Minibinder design against a Lactobacillales bacteriocin immunity protein

The target was a bacteriocin immunity protein from Lactobacillales.

Target sequence: MNDEIDLLNQITDLILDESINQTEREALIVAKLSLENNQYLPKIIADLKTDLTPLAMKNSLSKPLSPFYLQIISQEFADKYQGLGYGFGMNFGNH

Starting binder sequence: SELEELLEEIVERVEKKSPEKAYALRELFIRAVEFIKRMQKDGEKVEEAIVNFLKLFEQLLDELPEDVDVDEDLFEAFRDAFIEALQ

Structure prediction before any mutation:
């Protein structure tokens, strides 16, 4: 279960992790600032996917970033943050 | 294409048990193909990216419950088709 506050906290913890690389840190900082400025969440997530996919394809994701990347590409994450019917606590998006 | 048919067969079997993972497999595939094709246009060698995609794809499959019916033969066919199509 990930809501916007949990996402912001998770990103903040990752930014502070000394083991992530600079490209990851920069992408996460942009996402964090966008979240703090109440920017459009689906675009924030899409930009993260765009920024991190090259690292995944080059086997350059740090250990903490790998599970985060796989989380953000999942359908459950997309249903909660990017799709219609999100966040109302209803069974509408649960098939 | 043969590659897309194999992808859809895997995704359909995975979706029966984990819609989350089925979506992730498709998303990973689409983004990897887009990135690798861009590398090809730029004249970059793509072999490492192909290997890394296949490792991530297999990792997602290995995280599935054992009762999901994607066996090694289906994955190997997908892997071979992906390599042939993208290399």
């Amino acid at each position: 279960m990930n809501d916007e506050i949990d996402l912001l906290n998770q990103i903040t913890d990752l930014i502070l992790d000394e083991s992530i690389n600079q490209t990851e840190r920069e992408a996460l900082i942009v996402a964090k600032l966008s979240l703090e400025n109440n920017q459009y969440l689906p675009k924030i997530i899409a930009d993260l996917k765009t920024d991190l996919t090259p690292l995944a394809m080059k086997n350059s994701l740090s250990k903490p970033l790998s599970p985060f990347y796989l989380q953000i590409i999942s359908q459950e994450f997309a249903d909660k943050y990017q799709g219609l019917g999100y966040g109302f606590g209803m069974n509408f998006g649960n098939h | 294409s043969e590659l897309e048919e194999l992808l859809e067969e895997i995704v359909e079997r995975v979706e029966k048990k984990s819609p989350e993972k089925a979506y992730a497999l498709r998303e990973l595939f689409i983004r990897a193909v887009e990135f690798i094709k861009r590398m090809q246009k730029d004249g970059e060698k793509v072999e490492e990216a192909i290997v890394n995609f296949l490792k991530l794809f297999e990792q997602l499959l290995d995280e599935l419950p054992e009762d999901v019916d994607v066996d090694e033969d289906l994955f190997e066919a997908f892997r071979d088709a992906f390599i042939e199509a993208l290399q």

Binding was never measured; all structures and outcomes here are computed predictions.

The first candidate carried the binder mutations F35I and L60Y, and its complex was predicted to be far looser than that of the starting design, the initial reference. Phe35, on the binder's second helix, had covered target Pro54, Met57 and Lys58, while Leu60, on its third, had met target Leu70. No reliable binding mode emerged, so neither mutation could be singled out.

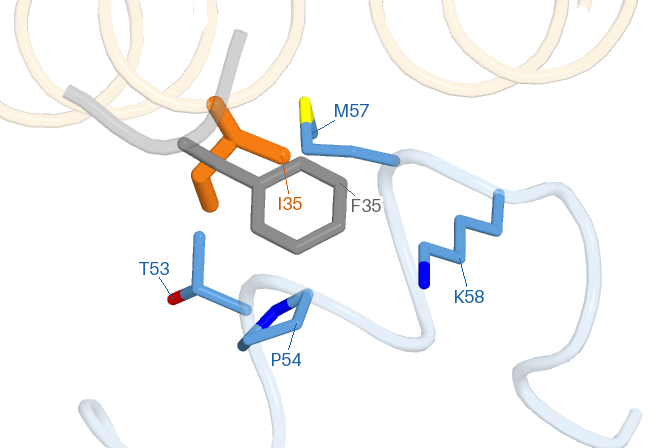
F35I near target Pro54, Met57 and Lys58, with the old side chain gray, the new one orange and target residues blue. These views use one predicted model apiece and draw its polar contacts as dashes; only those that persist from model to model count as bonds in the text.

The binder bearing Y23D, E27L and L56F badly underperformed the reference in the prediction. Binder Tyr23 had lain against target Ile73, Ser74, Gln75 and Ala78, binder Glu27 had formed a salt bridge with target Lys49, and binder Leu56 had touched target Ala56. Leucine cannot keep that charge pair, a plausible cost, but the new complex was too uncertain to interpret.

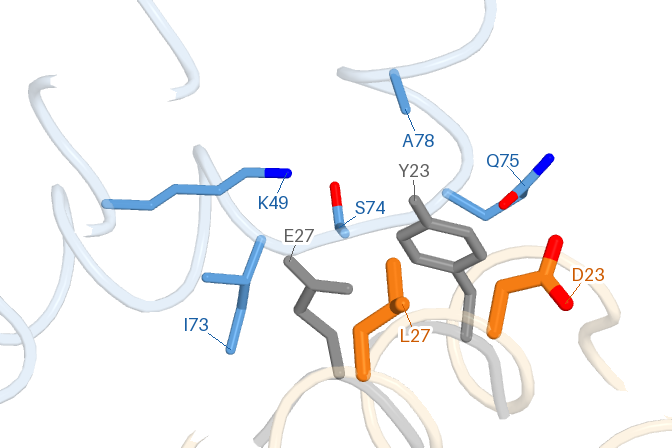
Y23D and E27L, overlaid on the reference pose, near target Lys49, Ile73 and Gln75.

If Y23H and A24W were made, the binder was expected to bind much worse. Both original residues had rested on target Ile73. Tryptophan may have been too large for the space alanine occupied, although the candidate could not be placed reliably enough to tell.

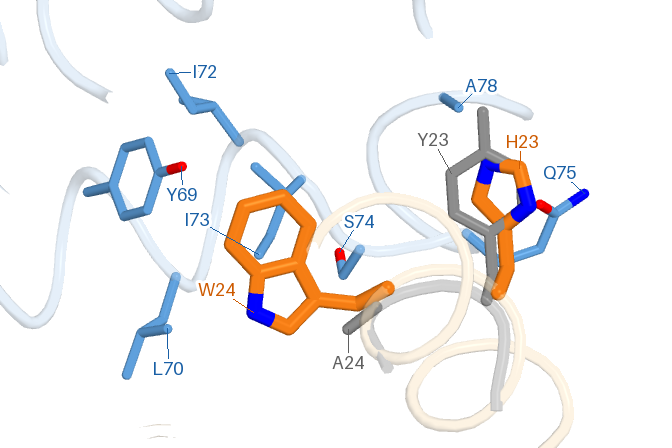
Y23H and A24W, overlaid on the reference pose, near target Tyr69, Leu70 and Ile73.

In predicted binding, the candidate with E20W, L28V and L60Y was severely impaired. Binder Glu20 had sat near the like charge of target Glu76, and binder Leu28 had grazed target Met57, Tyr69 and Ile73. Removing the acid was not enough in this combination, and like the earlier L60Y candidate, this one found no convincing position.

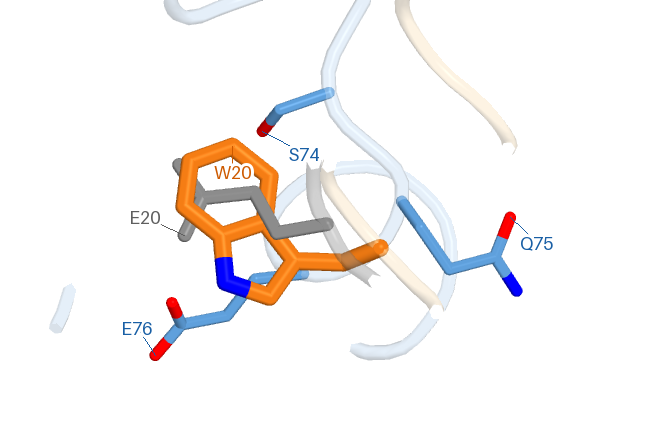
E20W, overlaid on the reference pose, near target Ser74, Gln75 and Glu76.

With A32G and F35Y, predicted binding stayed put, and the reference was kept. Binder Tyr35 still covered target Pro54 and Met57 and now hydrogen-bonded to Lys58, while binder Gly32 lost most of alanine's contact with target Met57. The effects may have cancelled, or both may have been small.

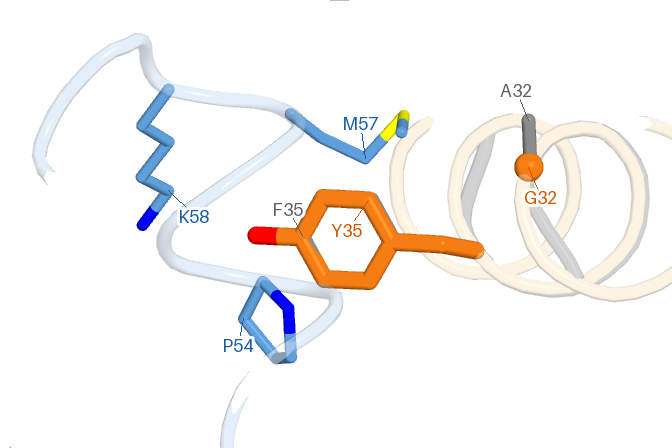
F35Y and A32G beside target Pro54, Met57 and Lys58.

E20T, R31L and F35V together gave a binder predicted to be far better than the reference. Binder Thr20 touched target Ser74, replacing the acid near target Glu76. Binder Leu31 lay against target Lys49 and Thr53 without arginine's positive charge beside the lysine. The smaller binder Val35 kept target Pro54 and Met57 and traded Lys58 for Thr53. Less repulsion and a better fit for valine may each have helped. All three mutations were carried forward.

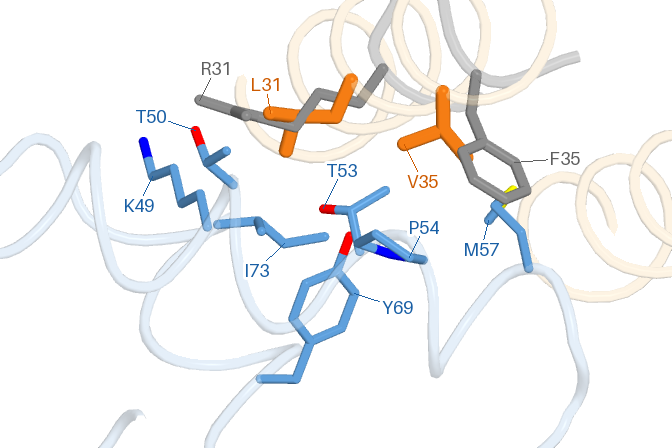
R31L and F35V beside target Lys49, Thr53, Pro54 and Met57.

With the reversions L31R and V35F, the modelled complex was far looser than with the new reference. The binder shifted, and its Arg31 again approached the like charge of target Lys49, though it hydrogen-bonded to target Thr50. Neither restored residue contacted target Thr53. This candidate was the starting design plus E20T, so that mutation alone apparently did not explain the preceding gain.

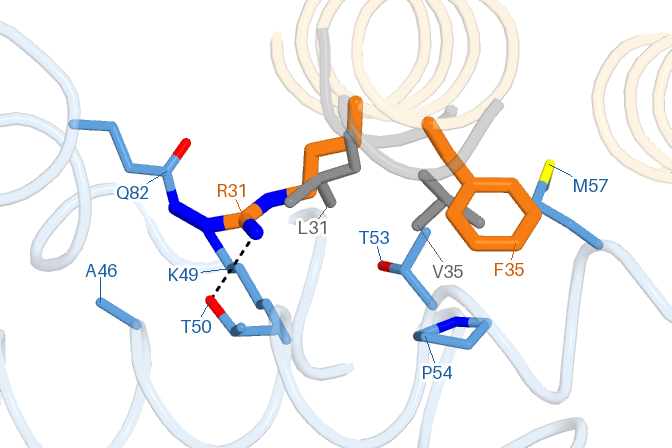
L31R and V35F beside target Lys49, Thr50, Thr53 and Met57.

The binder bearing E27T and L31R fell far short of the reference in the prediction and had no dependable placement. It gave up the acid paired with target Lys49 and restored a positive charge nearby, which may have left the repulsion uncompensated.

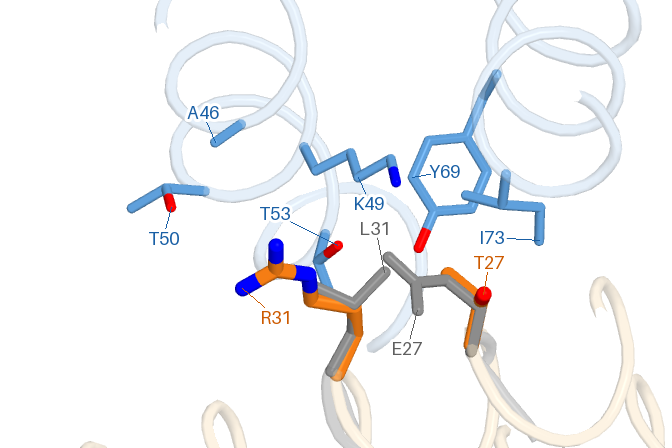
L31R and E27T, overlaid on the reference pose, near target Lys49, Thr53 and Ile73.

If E27N and V35F were made, the binder was expected to bind worse. Binder Asn27 hydrogen-bonded to the backbone of target Ile73, but the salt bridge to target Lys49 was gone. Binder Phe35 reached target Lys58 again, while it and binder Leu31 both lacked contact with target Thr53. Either loss could have contributed.

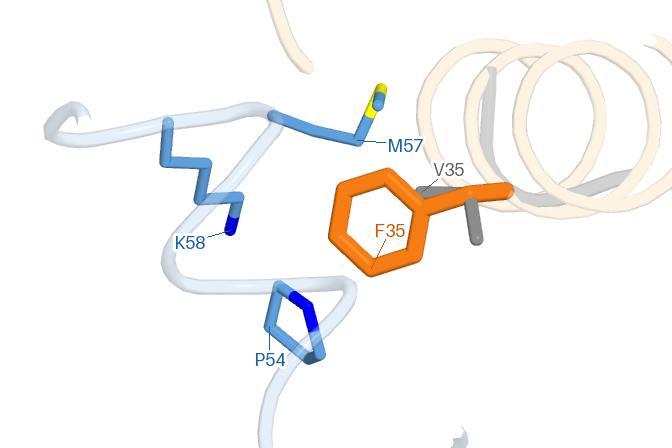
V35F beside target Pro54, Met57 and Lys58.

In predicted binding, the Y23D and E27D candidate was improved, and it became the reference. Binder Asp23 only brushed target Gln75, giving up tyrosine's broad contact. The shorter binder Asp27 kept the salt bridge to target Lys49 and added a hydrogen bond to target Gln75. The binder also shifted, and its Thr20 gained a hydrogen bond to target Asp79. Y23D had fared badly alongside E27L and L56F, so keeping the acid at position 27 may have been the difference.

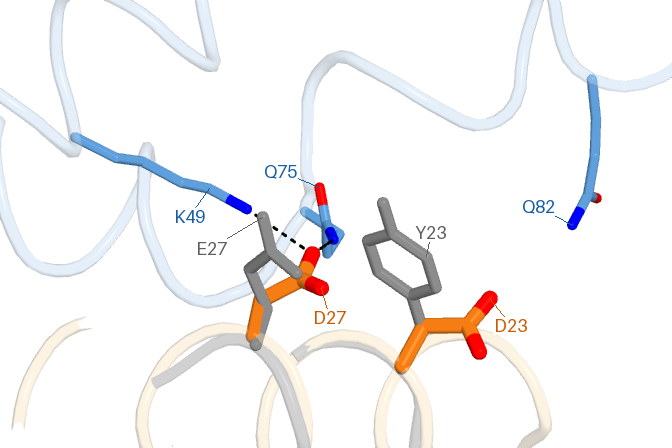
Y23D and E27D beside target Lys49, Gln75 and Gln82.

With V35L and L60A, predicted binding went sharply down, and no trustworthy complex remained. Binder Val35 had fitted against target Pro54 and Met57, and binder Leu60 against target Ile73 and Ser74. The longer leucine may have crowded the first site, or alanine may have left the second underfilled.

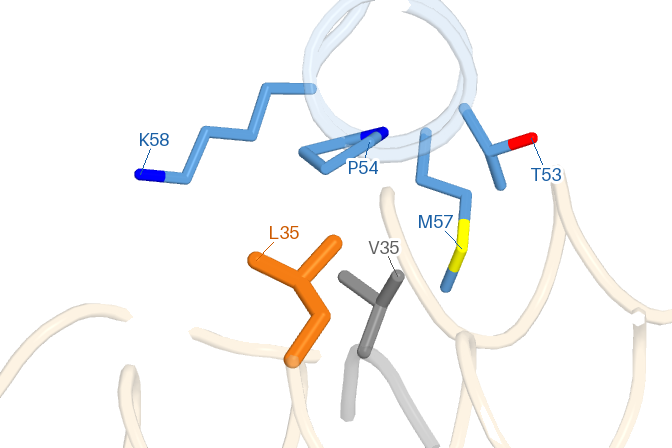
V35L near target Thr53, Pro54 and Met57.

L28V and N52E gave a binder predicted to be far poorer than the reference. Binder Asn52 had hydrogen-bonded to the backbone of target Met57. Glutamate, which lacks asparagine's donor group, touched target Met57 and Asn59 without that bond. Binder Val28 gained contact with target Ile73, but the binder moved and its Asp27 lost the bond to target Gln75. The missing backbone bond was a plausible cause, though it was not tested alone.

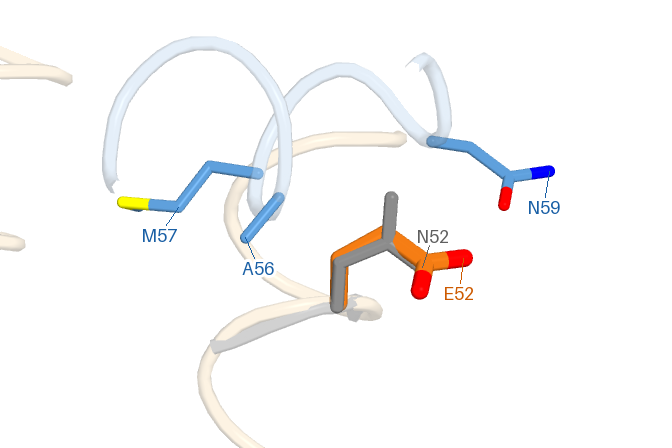
N52E beside target Ala56, Met57 and Asn59.

The complex with the binder bearing D27E, L31N and M39L was predicted to be much looser than with the reference. As the binder shifted, its Glu27 kept the salt bridge to target Lys49 but lost the bond to target Gln75. Binder Asn31 touched target Thr53 instead of Lys49, and binder Leu39 met target Lys58 as methionine had. A short polar residue may have been a poor partner for lysine's aliphatic stem, but the contacts did not clearly explain so large a drop.

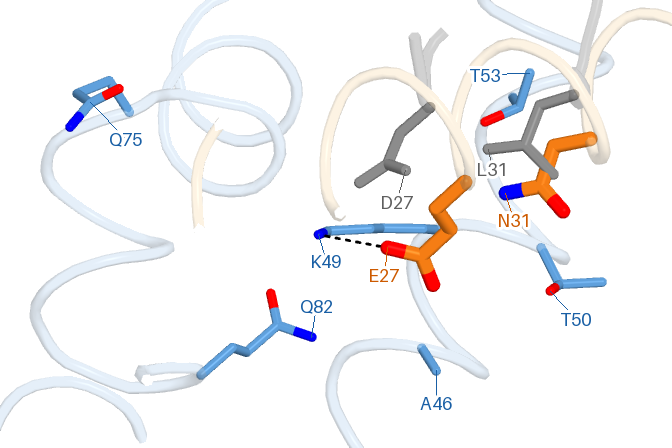
D27E and L31N beside target Lys49, Thr53 and Gln75.

The binder bearing D23Y and L31R outperformed the reference in the prediction and replaced it. Binder Tyr23 made no lasting target contact, whereas binder Arg31 lay along target Lys49 and hydrogen-bonded to target Thr50 and the backbone of target Ala46. After a shift, binder Ser18 and Lys21 engaged target Gln75 in place of binder Thr20 and Asp27. Earlier L31R candidates had fared badly, so arginine's value probably depended on its neighbours, here binder Asp27 and Val35.

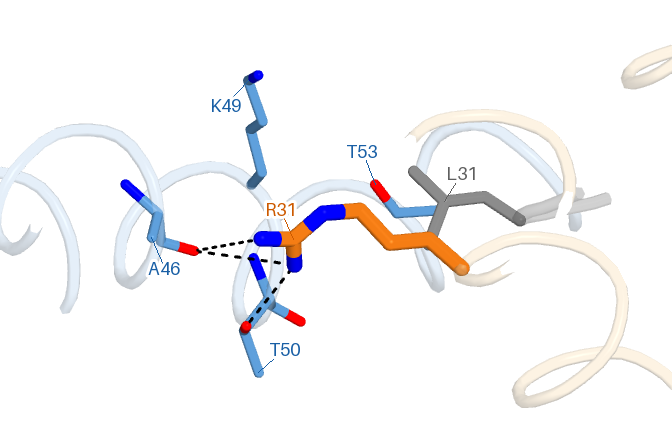
L31R beside target Ala46, Lys49 and Thr50.

If S18N, M39R and E63S were made, the binder was expected to bind much worse. Binder Asn18, in a loop, lost serine's hydrogen bond to target Gln75, and binder Ser63 lost glutamate's hold on target Ser74 and the Gln75 backbone. Binder Arg39 still touched target Lys58, but that lysine's salt bridge with binder Glu44 disappeared, perhaps disturbed by the added positive charge.

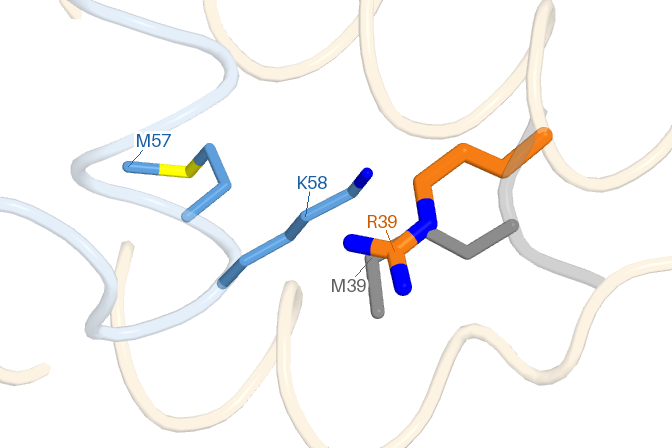
M39R beside target Met57 and Lys58.

In predicted binding, the E44F and N52M candidate was greatly impaired, and its position was unresolved. The new hydrophobic side chains could reproduce neither the salt bridge from binder loop residue Glu44 to target Lys58 nor the hydrogen bond from binder Asn52 to the target Met57 backbone. Either loss may have been responsible.

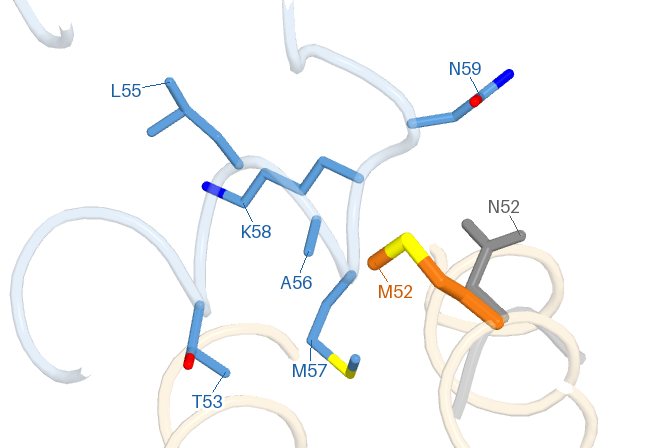
N52M, overlaid on the reference pose, near target Ala56, Met57 and Asn59.

With K21H, A49T and E63L, predicted binding went down. Binder His21 preserved the hydrogen bond to target Gln75, and binder Thr49 stayed against target Met57. Binder Leu63, however, only skimmed target Ser74 and lost the bond to the Gln75 backbone, while binder Ser18 and Leu64 also let go of that glutamine. The weakened network there was the likeliest explanation.

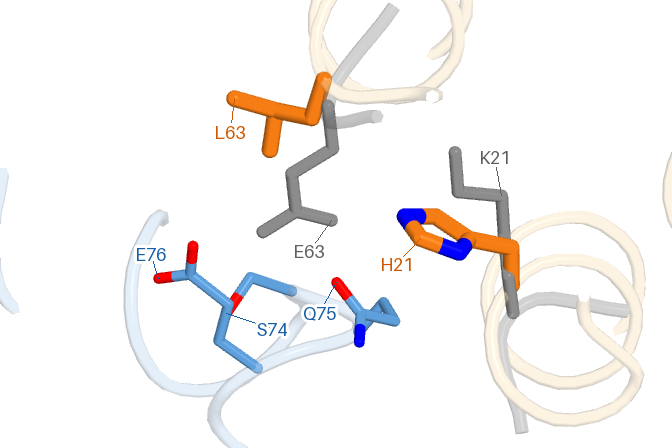
E63L and K21H beside target Ser74, Gln75 and Glu76.

The best design overall was the reference produced by D23Y and L31R, predicted to bind far better than the start. Because those mutations restored original residues, its net changes were E20T, E27D and F35V.

Final binder sequence: SELEELLEEIVERVEKKSPTKAYALRDLFIRAVEVIKRMQKDGEKVEEAIVNFLKLFEQLLDELPEDVDVDEDLFEAFRDAFIEALQ

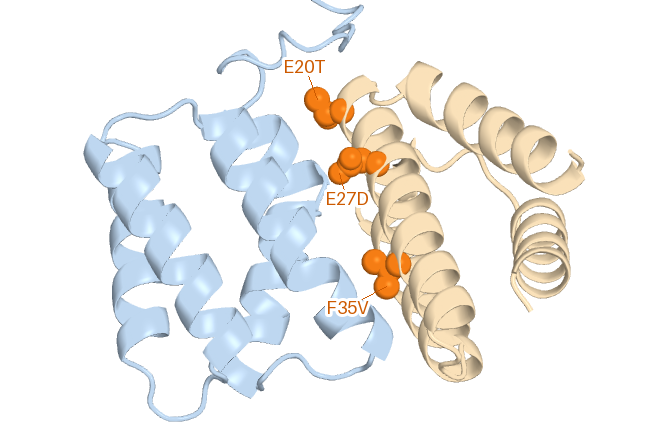
The final complex, with the target pale blue, the binder pale orange and side chains that differ from the start as orange spheres.

The predictions favored a compact hydrophobic residue at binder position 35, with valine against target Thr53, Pro54 and Met57. Binder Ala49 and Phe53 also met that methionine, and binder Asn52 bonded to its backbone. At target Lys49 they favored an acid at binder position 27, with leucine or a suitably placed arginine at 31. They also favored small, neutral binder Thr20 near target Glu76 and Asp79, hydrogen-bonding residues at binder positions 18, 21 and 63 around target Gln75, binder Glu44 opposite target Lys58, and binder Leu60 on target Ile73.

The binder changes to avoid were removing the acid at 27 or 44, giving up the backbone bonds from 52 or 63, enlarging Val35, and replacing Leu60 with tyrosine or alanine. Every candidate combined mutations, so these preferences for individual positions remained inferences.